# Fitting a minibinder to a bacterial HAD family hydrolase

How can a small protein grip a surface that is oily in some places and charged in others? This site on a bacterial HAD family hydrolase mixes an acidic helix, a short strand and a loop bearing proline, leucine and valine. A binder has to cover the nonpolar groups without leaving polar ones short of partners.

Target sequence: MPSAILFDIYGTLADHAKSDTEAMTLLRQIVTRAGIRVSDQAMNAAEAFAVDAFAPNLFEAIIFKLVNRDSTLGLKCTAEFRKQFKPKFTAIAGAKGFLAQLRQRGLKLALVNRLSAEDAEALAKAGLLELLDFKGLPAAMKIDMPDMRVLEFVLGNLGLAPTDCVLVGSRLDNHIRPGNELRMKTVLLKVGKHGTRQMPRDLKDVPGYEIARLEDLELALAEMG

Starting binder sequence: MSFSFRALELLDPDVQDILREVYENVKNIKTAEEVKKLFAKAFKKLGESAKKNPKNERKLEILKAIQKNLRVQEKIALRRVQ

The predicted pose of the binder on its target:
């Protein structure tokens, strides 16, 4: 039986589908204003390309694909997008009860995200922050998954060996691969643009377990124990 | 294949085929009996592959990991059709 579950919040405890839709709308507007005609087909193809290429930054890769890799135009559009886009998330209904059940089973709970004060406030309002044994990395640290230092920092704070911990996330490159490299137990949540589409590049991208709904995590945990 | 086993193309073709079959069919299965039958077929193919490679520790480890994930998938599918 594992001792802790580490989550990437996006796609697990928080839904940002609306924010992602706003991001796609904004980046399309920016590229269009830069003089590039963007059809729905071009948008879909650019998104698929960015996901299939394992682009570290999805939206930036989409922009560069849409501008046909014109570096000057791509950098300009990216800078404008970063300036205007404010990602937001909404706590998923039932997340509080779900975390409470995991804690009742004796599991420590941690985030692998870098949290702003705004994000931490949103989690607190949803009653989630009080249920976490590690509340995410300070924004000032300026490291994010898949940087291995994130996992090492979280595990160090929990005082746990990687082999006693589960990493849950929706991206093969951000979560599954680095978790496997540390010999953690890994669970892919098959949601969102990456979790429903990415294919393993090699054995390190292969999740220990796959689930489509967060509530099915208990079935994966049972197989671990 | 949506079970994220594509990187395992080095496995026997029979294993690859049964994993693909599970992926393509499991969502459309309506009864517990059919779910159990599909997964029993998959477990049988995994066992056959393991017997072909009794001293290949790396492949056996991979097959065991696949088996564990398939047990989870079977439980998910059974829960859905209840």
């Amino acid at each position: 039986m594992p001792s802790a579950i580490l989550f990437d919040i996006y796609g697990t405890l928080a839904d940002h589908a609306k924010s992602d839709t706003e991001a796609m709308t904004l980046l399309r507007q920016i590229v269009t204003r830069a003089g590039i005609r963007v059809s729905d087909q071009a948008m879909n193809a650019a998104e698929a390309f960015a996901v299939d290429a394992f682009a570290p930054n999805l939206f930036e890769a989409i922009i560069f694909k849409l501008v046909n890799r014109d570096s000057t135009l791509g950098l300009k559009c990216t800078a404008e997008f970063r300036k205007q886009f404010k990602p937001k998330f909404t706590a998923i209904a039932g997340a509080k009860g779900f975390l409470a059940q995991l804690r009742q089973r004796g599991l420590k709970l941690a985030l692998v995200n870098r949290l702003s004060a705004e994000d931490a406030e949103a989690l607190a309002k949803a009653g989630l922050l009080e249920l976490l044994d590690f509340k995410g990395l300070p924004a000032a640290m300026k490291i994010d998954m898949p940087d291995m230092r994130v996992l090492e920092f979280v595990l160090g704070n929990l005082g746990l060996a990687p082999t006693d911990c589960v990493l849950v996330g929706s991206r093969l490159d951000n979560h599954i691969r680095p978790g496997n490299e540390l010999r953690m137990k890994t669970v892919l949540l098959k949601v969102g643009k990456h979790g429903t589409r990415q294919m393993p590049r090699d054995l390190k991208d292969v999740p220990g377990y796959e689930i489509a709904r967060l509530e099915d995590l208990e079935l994966a945990l049972a197989e671990m124990g | 294949m949506s079970f994220s086993f594509r990187a395992l193309e080095l496995l026997d073709p029979d294993v690859q085929d049964i994993l693909r079959e599970v992926y393509e069919n499991v969502k459309n299965i309506k009864t517990a009996e059919e779910v159990k039958k599909l997964f029993a077929k998959a477990f049988k193919k995994l066992g056959e592959s393991a017997k072909k490679n009794p001293k290949n520790e790396r492949k056996l480890e991979i097959l065991k990991a696949i088996q564990k994930n398939l047990r989870v998938q079977e439980k998910i599918a059974l829960r859905r059709v209840q």

The 82-residue binder meets the site with its N-terminal loop, helix 1 and helix 4. Each candidate edits the binder and is compared with the working design, the best one so far. Every structure and binding verdict here comes from computation rather than experiment.

## 1. V35I

Q: V35, in helix 3, has no steady contact with the target. How would you rate V35I as a change to binding?

A: Neutral, by prediction. I35 is also out of contact, which probably explains why its extra carbon matters little. The working design stays.

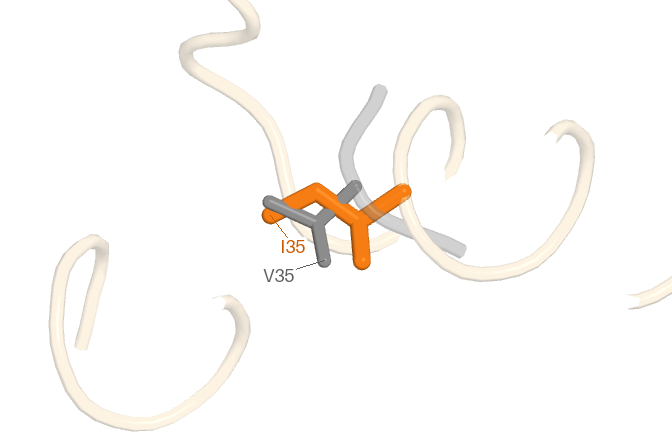
V35I has no target residue near enough to draw; close-ups show old side chains in gray, new ones in orange and target residues in blue. These views use one predicted model apiece and draw its polar contacts as dashes; only those that persist from model to model count as bonds in the text.

## 2. I62Y

Q: I62, in helix 4, only grazes target L203. Does binding get worse or better with I62Y?

A: Better, the model predicts. Y62 makes no steady contact itself. Binder L10 gains packing on target D202, while binder A7 loses it and binder N69 leaves target Y209. These shifts do not clearly explain the gain. I62Y enters the working design.

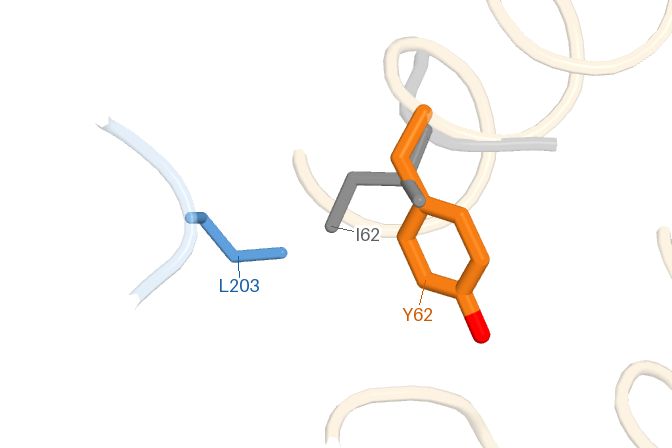
I62Y with target L203.

## 3. E9R, L10V, N69T, R79L

Q: In helix 1, E9 has no steady contact and L10 rests on target D202 and L203. In helix 4, N69 hydrogen-bonds to the target's E210 backbone, while R79 lies near target R213, packs on L219 and forms salt bridges with D216 and E218. Do E9R, L10V, N69T and R79L make the association less stable?

A: Yes, far less stable in the prediction, with no reliable pose. Leucine cannot replace the salt bridges, and threonine may not reach the strand, but no single edit can be blamed. The candidate is dropped.

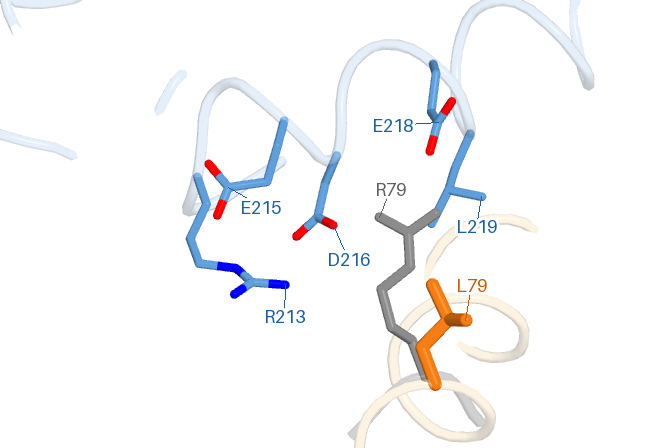
R79L, laid onto the earlier pose, with target R213, D216, E218 and L219.

## 4. R6F, A7E, N69Q, R71L

Q: In helix 1, R6 lies against target M199, and A7 brushes P200 and V206. N69 bonds to the target's E210 backbone, and R71, also in helix 4, forms a salt bridge with target E223. Consider R6F, A7E, N69Q and R71L. Do they raise, lower or preserve binding?

A: They sharply lower predicted binding, and the binder's placement becomes uncertain. Losing the charge pair or bringing glutamate near target D202 could each contribute. None is kept.

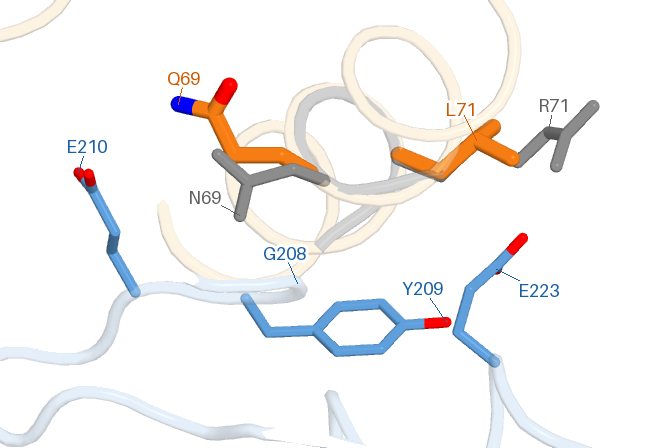
N69Q and R71L, laid onto the earlier pose, with target Y209, E210 and E223.

## 5. K68T

Q: K68, in helix 4, lies against target Y209. How would you rate K68T?

A: Very harmful, by prediction, with no dependable pose. Lysine's long carbon chain can cover an aromatic ring, whereas short, branched threonine probably cannot reach it and also suits a helix less well. K68 stays.

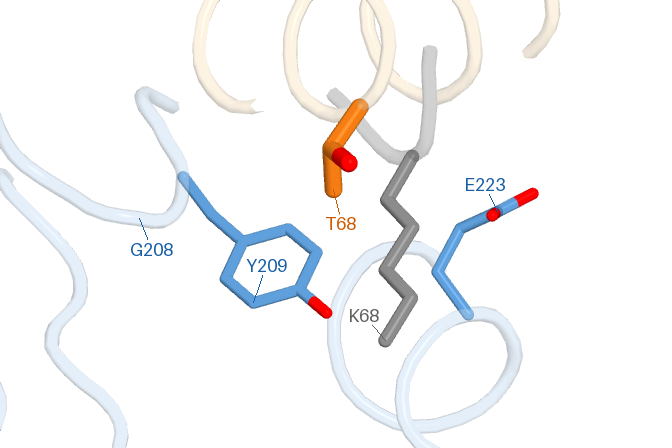
K68T with target G208, Y209 and E223.

## 6. R71Y

Q: R71 both packs against target E223 and pairs with its charge. Is binding worse or better with R71Y?

A: Worse, the model predicts. Y71 keeps the packing but loses the salt bridge, suggesting that bulk alone is a poor substitute beside this acid. R71 stays.

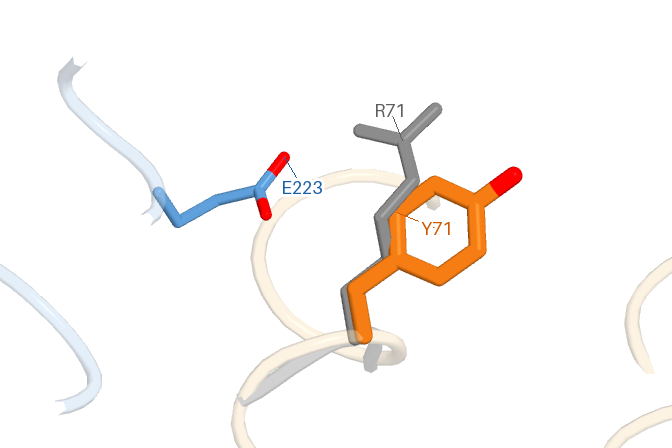
R71Y with target E223.

## 7. A7L

Q: A7 makes only glancing contact with target P200 and V206. Does A7L make the association less stable?

A: No, it is predicted to become more stable. L7 packs on target D202 and L203. Binder S4 now touches target P200 and hydrogen-bonds to its backbone, and binder E61 meets target L203, although binder R6 and L10 lose contact with target M199 and D202, respectively. The larger nonpolar side chain plausibly fills space beside the loop. A7L is carried forward.

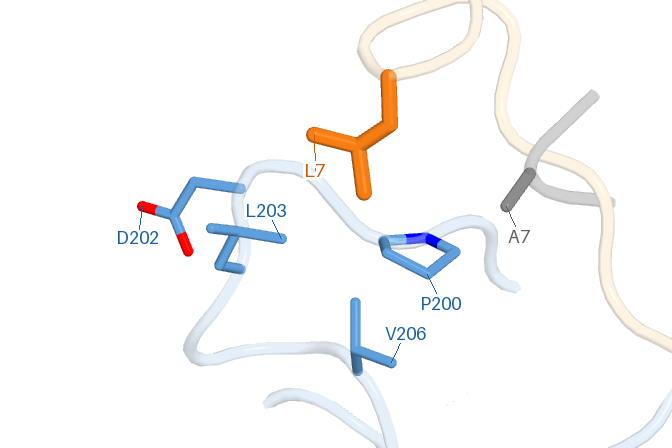
A7L, with the old binder laid onto the new pose, beside target P200, D202, L203 and V206.

## 8. Y62L

Q: In the working design, Y62 now rests on target L203 and V206. Consider Y62L. Does it raise, lower or preserve binding?

A: It preserves predicted binding. L62 covers the same residues, so an aromatic ring seems unnecessary here. The binder's N-terminal contacts rearrange to no net benefit, and Y62 stays.

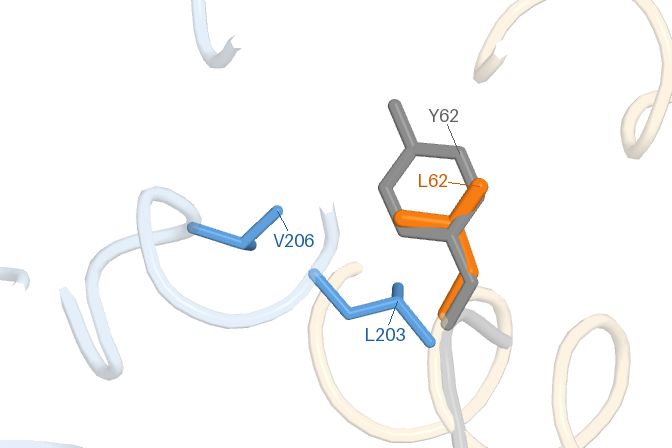
Y62L with target L203 and V206.

## 9. L10E, N69K, K75R, R79I

Q: L10 touches target L203, and N69 packs on target Y209 and E210 while bonding to the strand backbone. K75, in helix 4, pairs with target E223, R79 pairs with target D216 and E218, and both lie on L219. How would you rate L10E, N69K, K75R and R79I together?

A: Very harmful, by prediction, leaving no trustworthy pose. K75R conserves charge, but the others put an acid beside a leucine, replace a backbone partner and remove salt bridges. Their effects cannot be separated, and all are discarded.

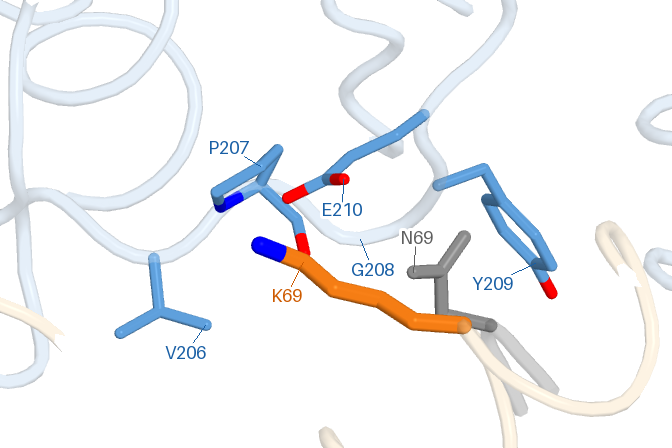
N69K, laid onto the earlier pose, with target G208, Y209 and E210.

## 10. E61S, Y62F, I76R, R79S

Q: Along helix 4, E61 touches target L203, Y62 covers target L203 and V206, I76 packs on target D216 and L219, and R79 bridges to the nearby acids. Does binding get worse or better with E61S, Y62F, I76R and R79S?

A: Much worse in the model, which cannot place the binder reliably. Arginine may fit poorly in isoleucine's space, and serine cannot replace the charge of R79, though neither explanation is tested alone. The working design stands.

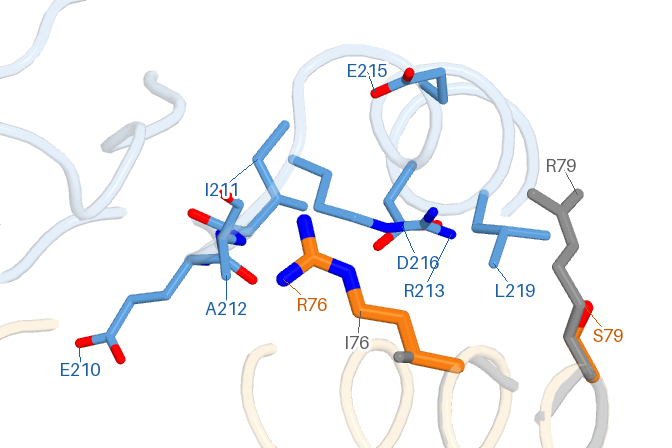
I76R and R79S, laid onto the earlier pose, with target I211, R213, D216 and L219.

## 11. R6S

Q: R6 now lies against target R201. Does R6S make the association less stable?

A: Yes, it is predicted to become less stable. S6 hydrogen-bonds to the target's P200 backbone, but binder S4 loses its bond there. The edit apparently just trades one bond for another while giving up arginine's packing. R6 stays.

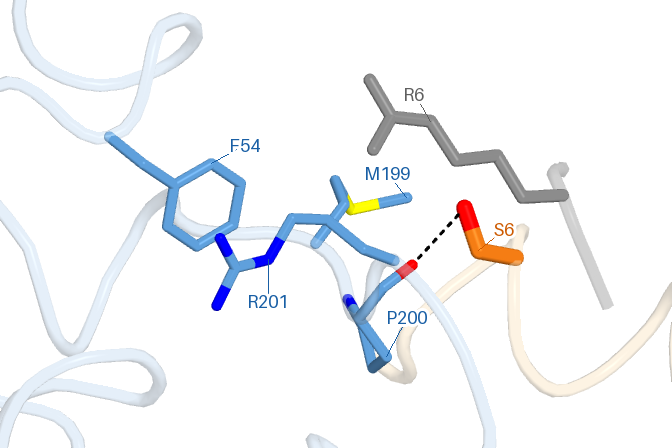
R6S with target M199, P200 and R201.

## 12. R71L

Q: In the current pose, R71 packs on target E223 without a steady salt bridge. Consider R71L alone. Does it raise, lower or preserve binding?

A: It greatly lowers predicted binding, and no convincing pose remains. Together with R71Y, this suggests that a long, positive side chain suits the acid even when the bridge is not steady. R71 stays.

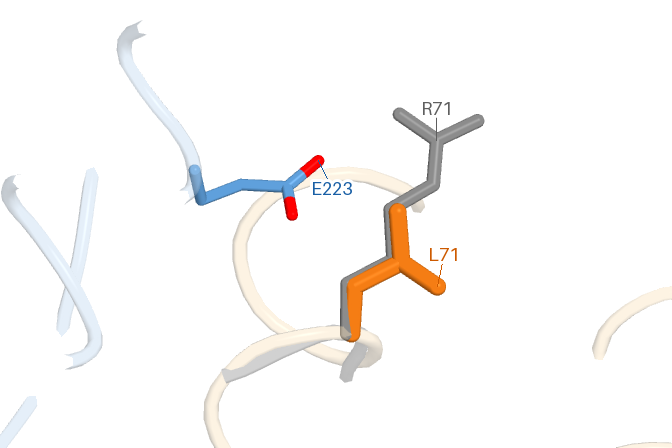
R71L with target E223.

## 13. G47E, R58E, Y62L, A65K

Q: G47, in helix 3, has no steady contact. In helix 4, R58 packs on target L203, Y62 covers target L203 and V206, and A65 skims target V206 and G208. How would you rate G47E, R58E, Y62L and A65K together?

A: Beneficial, by prediction. K65 packs on target V206 and hydrogen-bonds to its backbone. L62 keeps the tyrosine's contacts, E58 only grazes target L203, and E47 has no steady partner. Binder S2 moves from target E210 to M199, binder F3 meets target V206, and binder S4 loses packing on target P200.

The lysine's reach is an appealing explanation, especially as Y62L alone looks neutral, but the credit belongs to the group. All four edits enter the working design.

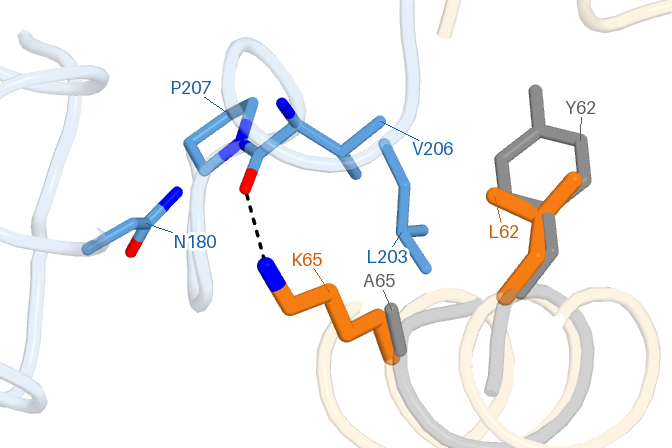
A65K and Y62L with target N180, L203, V206 and P207.

## 14. L8M

Q: L8, in helix 1, has no steady target contact in the working design. Is binding worse or better with L8M?

A: Neither, the model predicts. M8 also stays clear, and new packing between binder F3 and target P200 brings no evident gain. L8 stays.

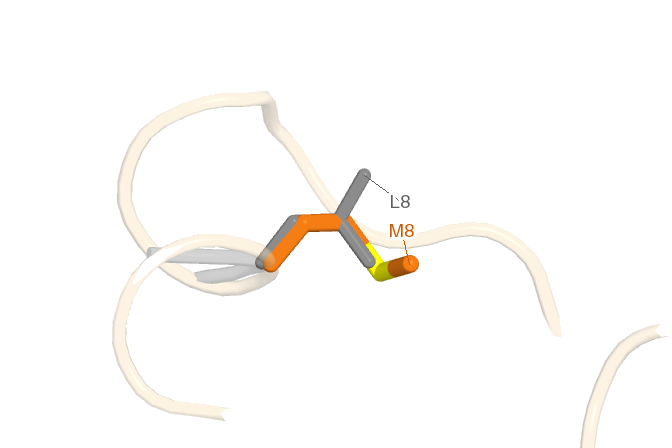
L8M, with no target residue near enough to draw.

## 15. F5E

Q: F5, also in helix 1, lacks a steady target contact. Does F5E make the association less stable?

A: No, predicted stability is about the same. E5 makes no steady contact either, which probably lets such a large chemical change pass. F5 stays.

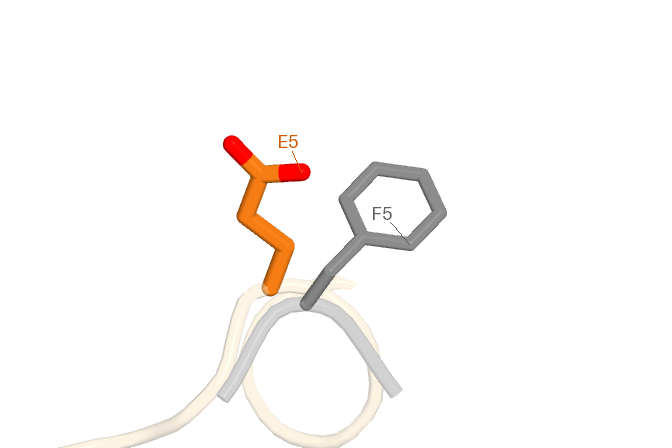
F5E, with no target residue near enough to draw.

## 16. Q73L

Q: Q73, in helix 4, hydrogen-bonds to the backbone of target E210. Consider Q73L. Does it raise, lower or preserve binding?

A: It steeply lowers predicted binding, leaving the pose unresolved. Leucine's side chain cannot hydrogen-bond, so the strand backbone presumably loses an important partner. Q73 stays.

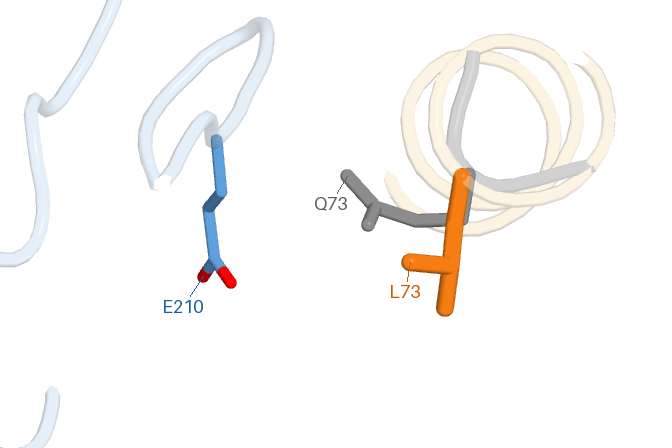
Q73L, laid onto the earlier pose, with target E210.

## 17. E58V, K65L, R71N, Q73K

Q: E58 grazes target L203, K65 and Q73 bond to the target backbone at V206 and E210, respectively, and R71 again forms a salt bridge with target E223. How would you rate E58V, K65L, R71N and Q73K together?

A: Very harmful, by prediction. V58 packs on target L203, L65 keeps only the packing on target V206, N71 holds target E223 by a neutral hydrogen bond, and K73 has no steady contact. Binder N69 gains a bond to the target's G208 backbone, while binder S2 and L62 lose some packing. The lost backbone bonds and charge pair may jointly outweigh the gains. The candidate is dropped.

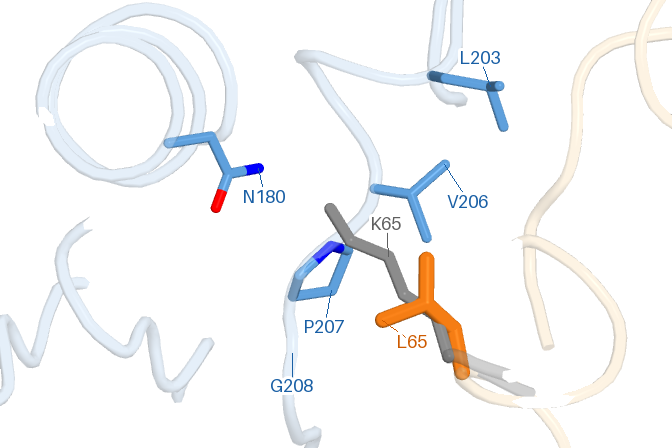
K65L with target L203, V206, P207 and G208.

## 18. V72T

Q: V72, in helix 4, nestles among target Y209, L219, A220 and E223. Does binding get worse or better with V72T?

A: Worse, the model predicts. T72 retains only target A220. Binder N69 leaves target Y209 and binder R71 loses its salt bridge, although binder K75 gains packing on target E223. Threonine has valine's shape, so its hydroxyl is the likely misfit in this largely nonpolar pocket. V72 stays.

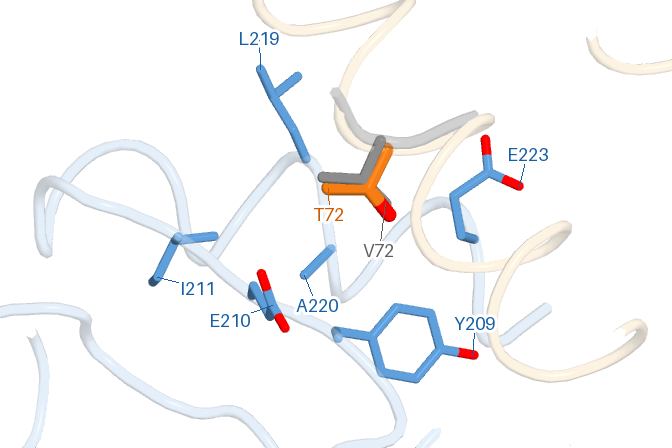
V72T with target Y209, L219, A220 and E223.

## What this target wants

The best design is candidate 13, which differs from the start by A7L, G47E, R58E, I62L and A65K. It is predicted to bind far better than the start, with a confidently modelled interface.

Final sequence: MSFSFRLLELLDPDVQDILREVYENVKNIKTAEEVKKLFAKAFKKLEESAKKNPKNEEKLELLKKIQKNLRVQEKIALRRVQ

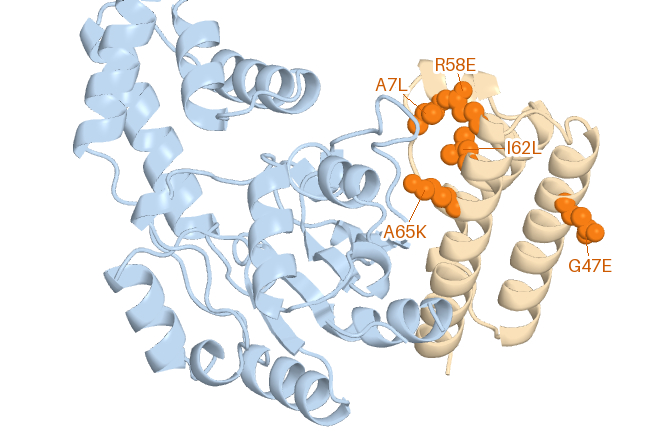
The final complex, with the target pale blue, the binder pale orange and side chains that differ from the start as orange spheres.

The predictions favor a binder anchored by helix 4. Binder V72 supplies a small nonpolar side chain between target Y209 and L219, flanked by long K68 on the tyrosine and I76 on the leucine. The amides of binder N69 and Q73 bond to the target's E210 backbone, while binder R71, K75 and R79 offer positive charge to the acidic helix. Single edits support the choices at 68, 71, 72 and 73; the case for 69, 75, 76 and 79 rests on contacts and grouped edits.

Against the target's loop, the predictions favor leucine over alanine at binder position 7, arginine over serine at 6, and either leucine or tyrosine at 62. Lysine at 65 reaches the loop backbone, though its benefit is never isolated. Binder positions 5, 8 and 35 tolerate the edits tried but gain nothing from them.

The edits to avoid, by these predictions, are those that shorten K68, remove the charge of R71, make V72 polar or take the amide from Q73.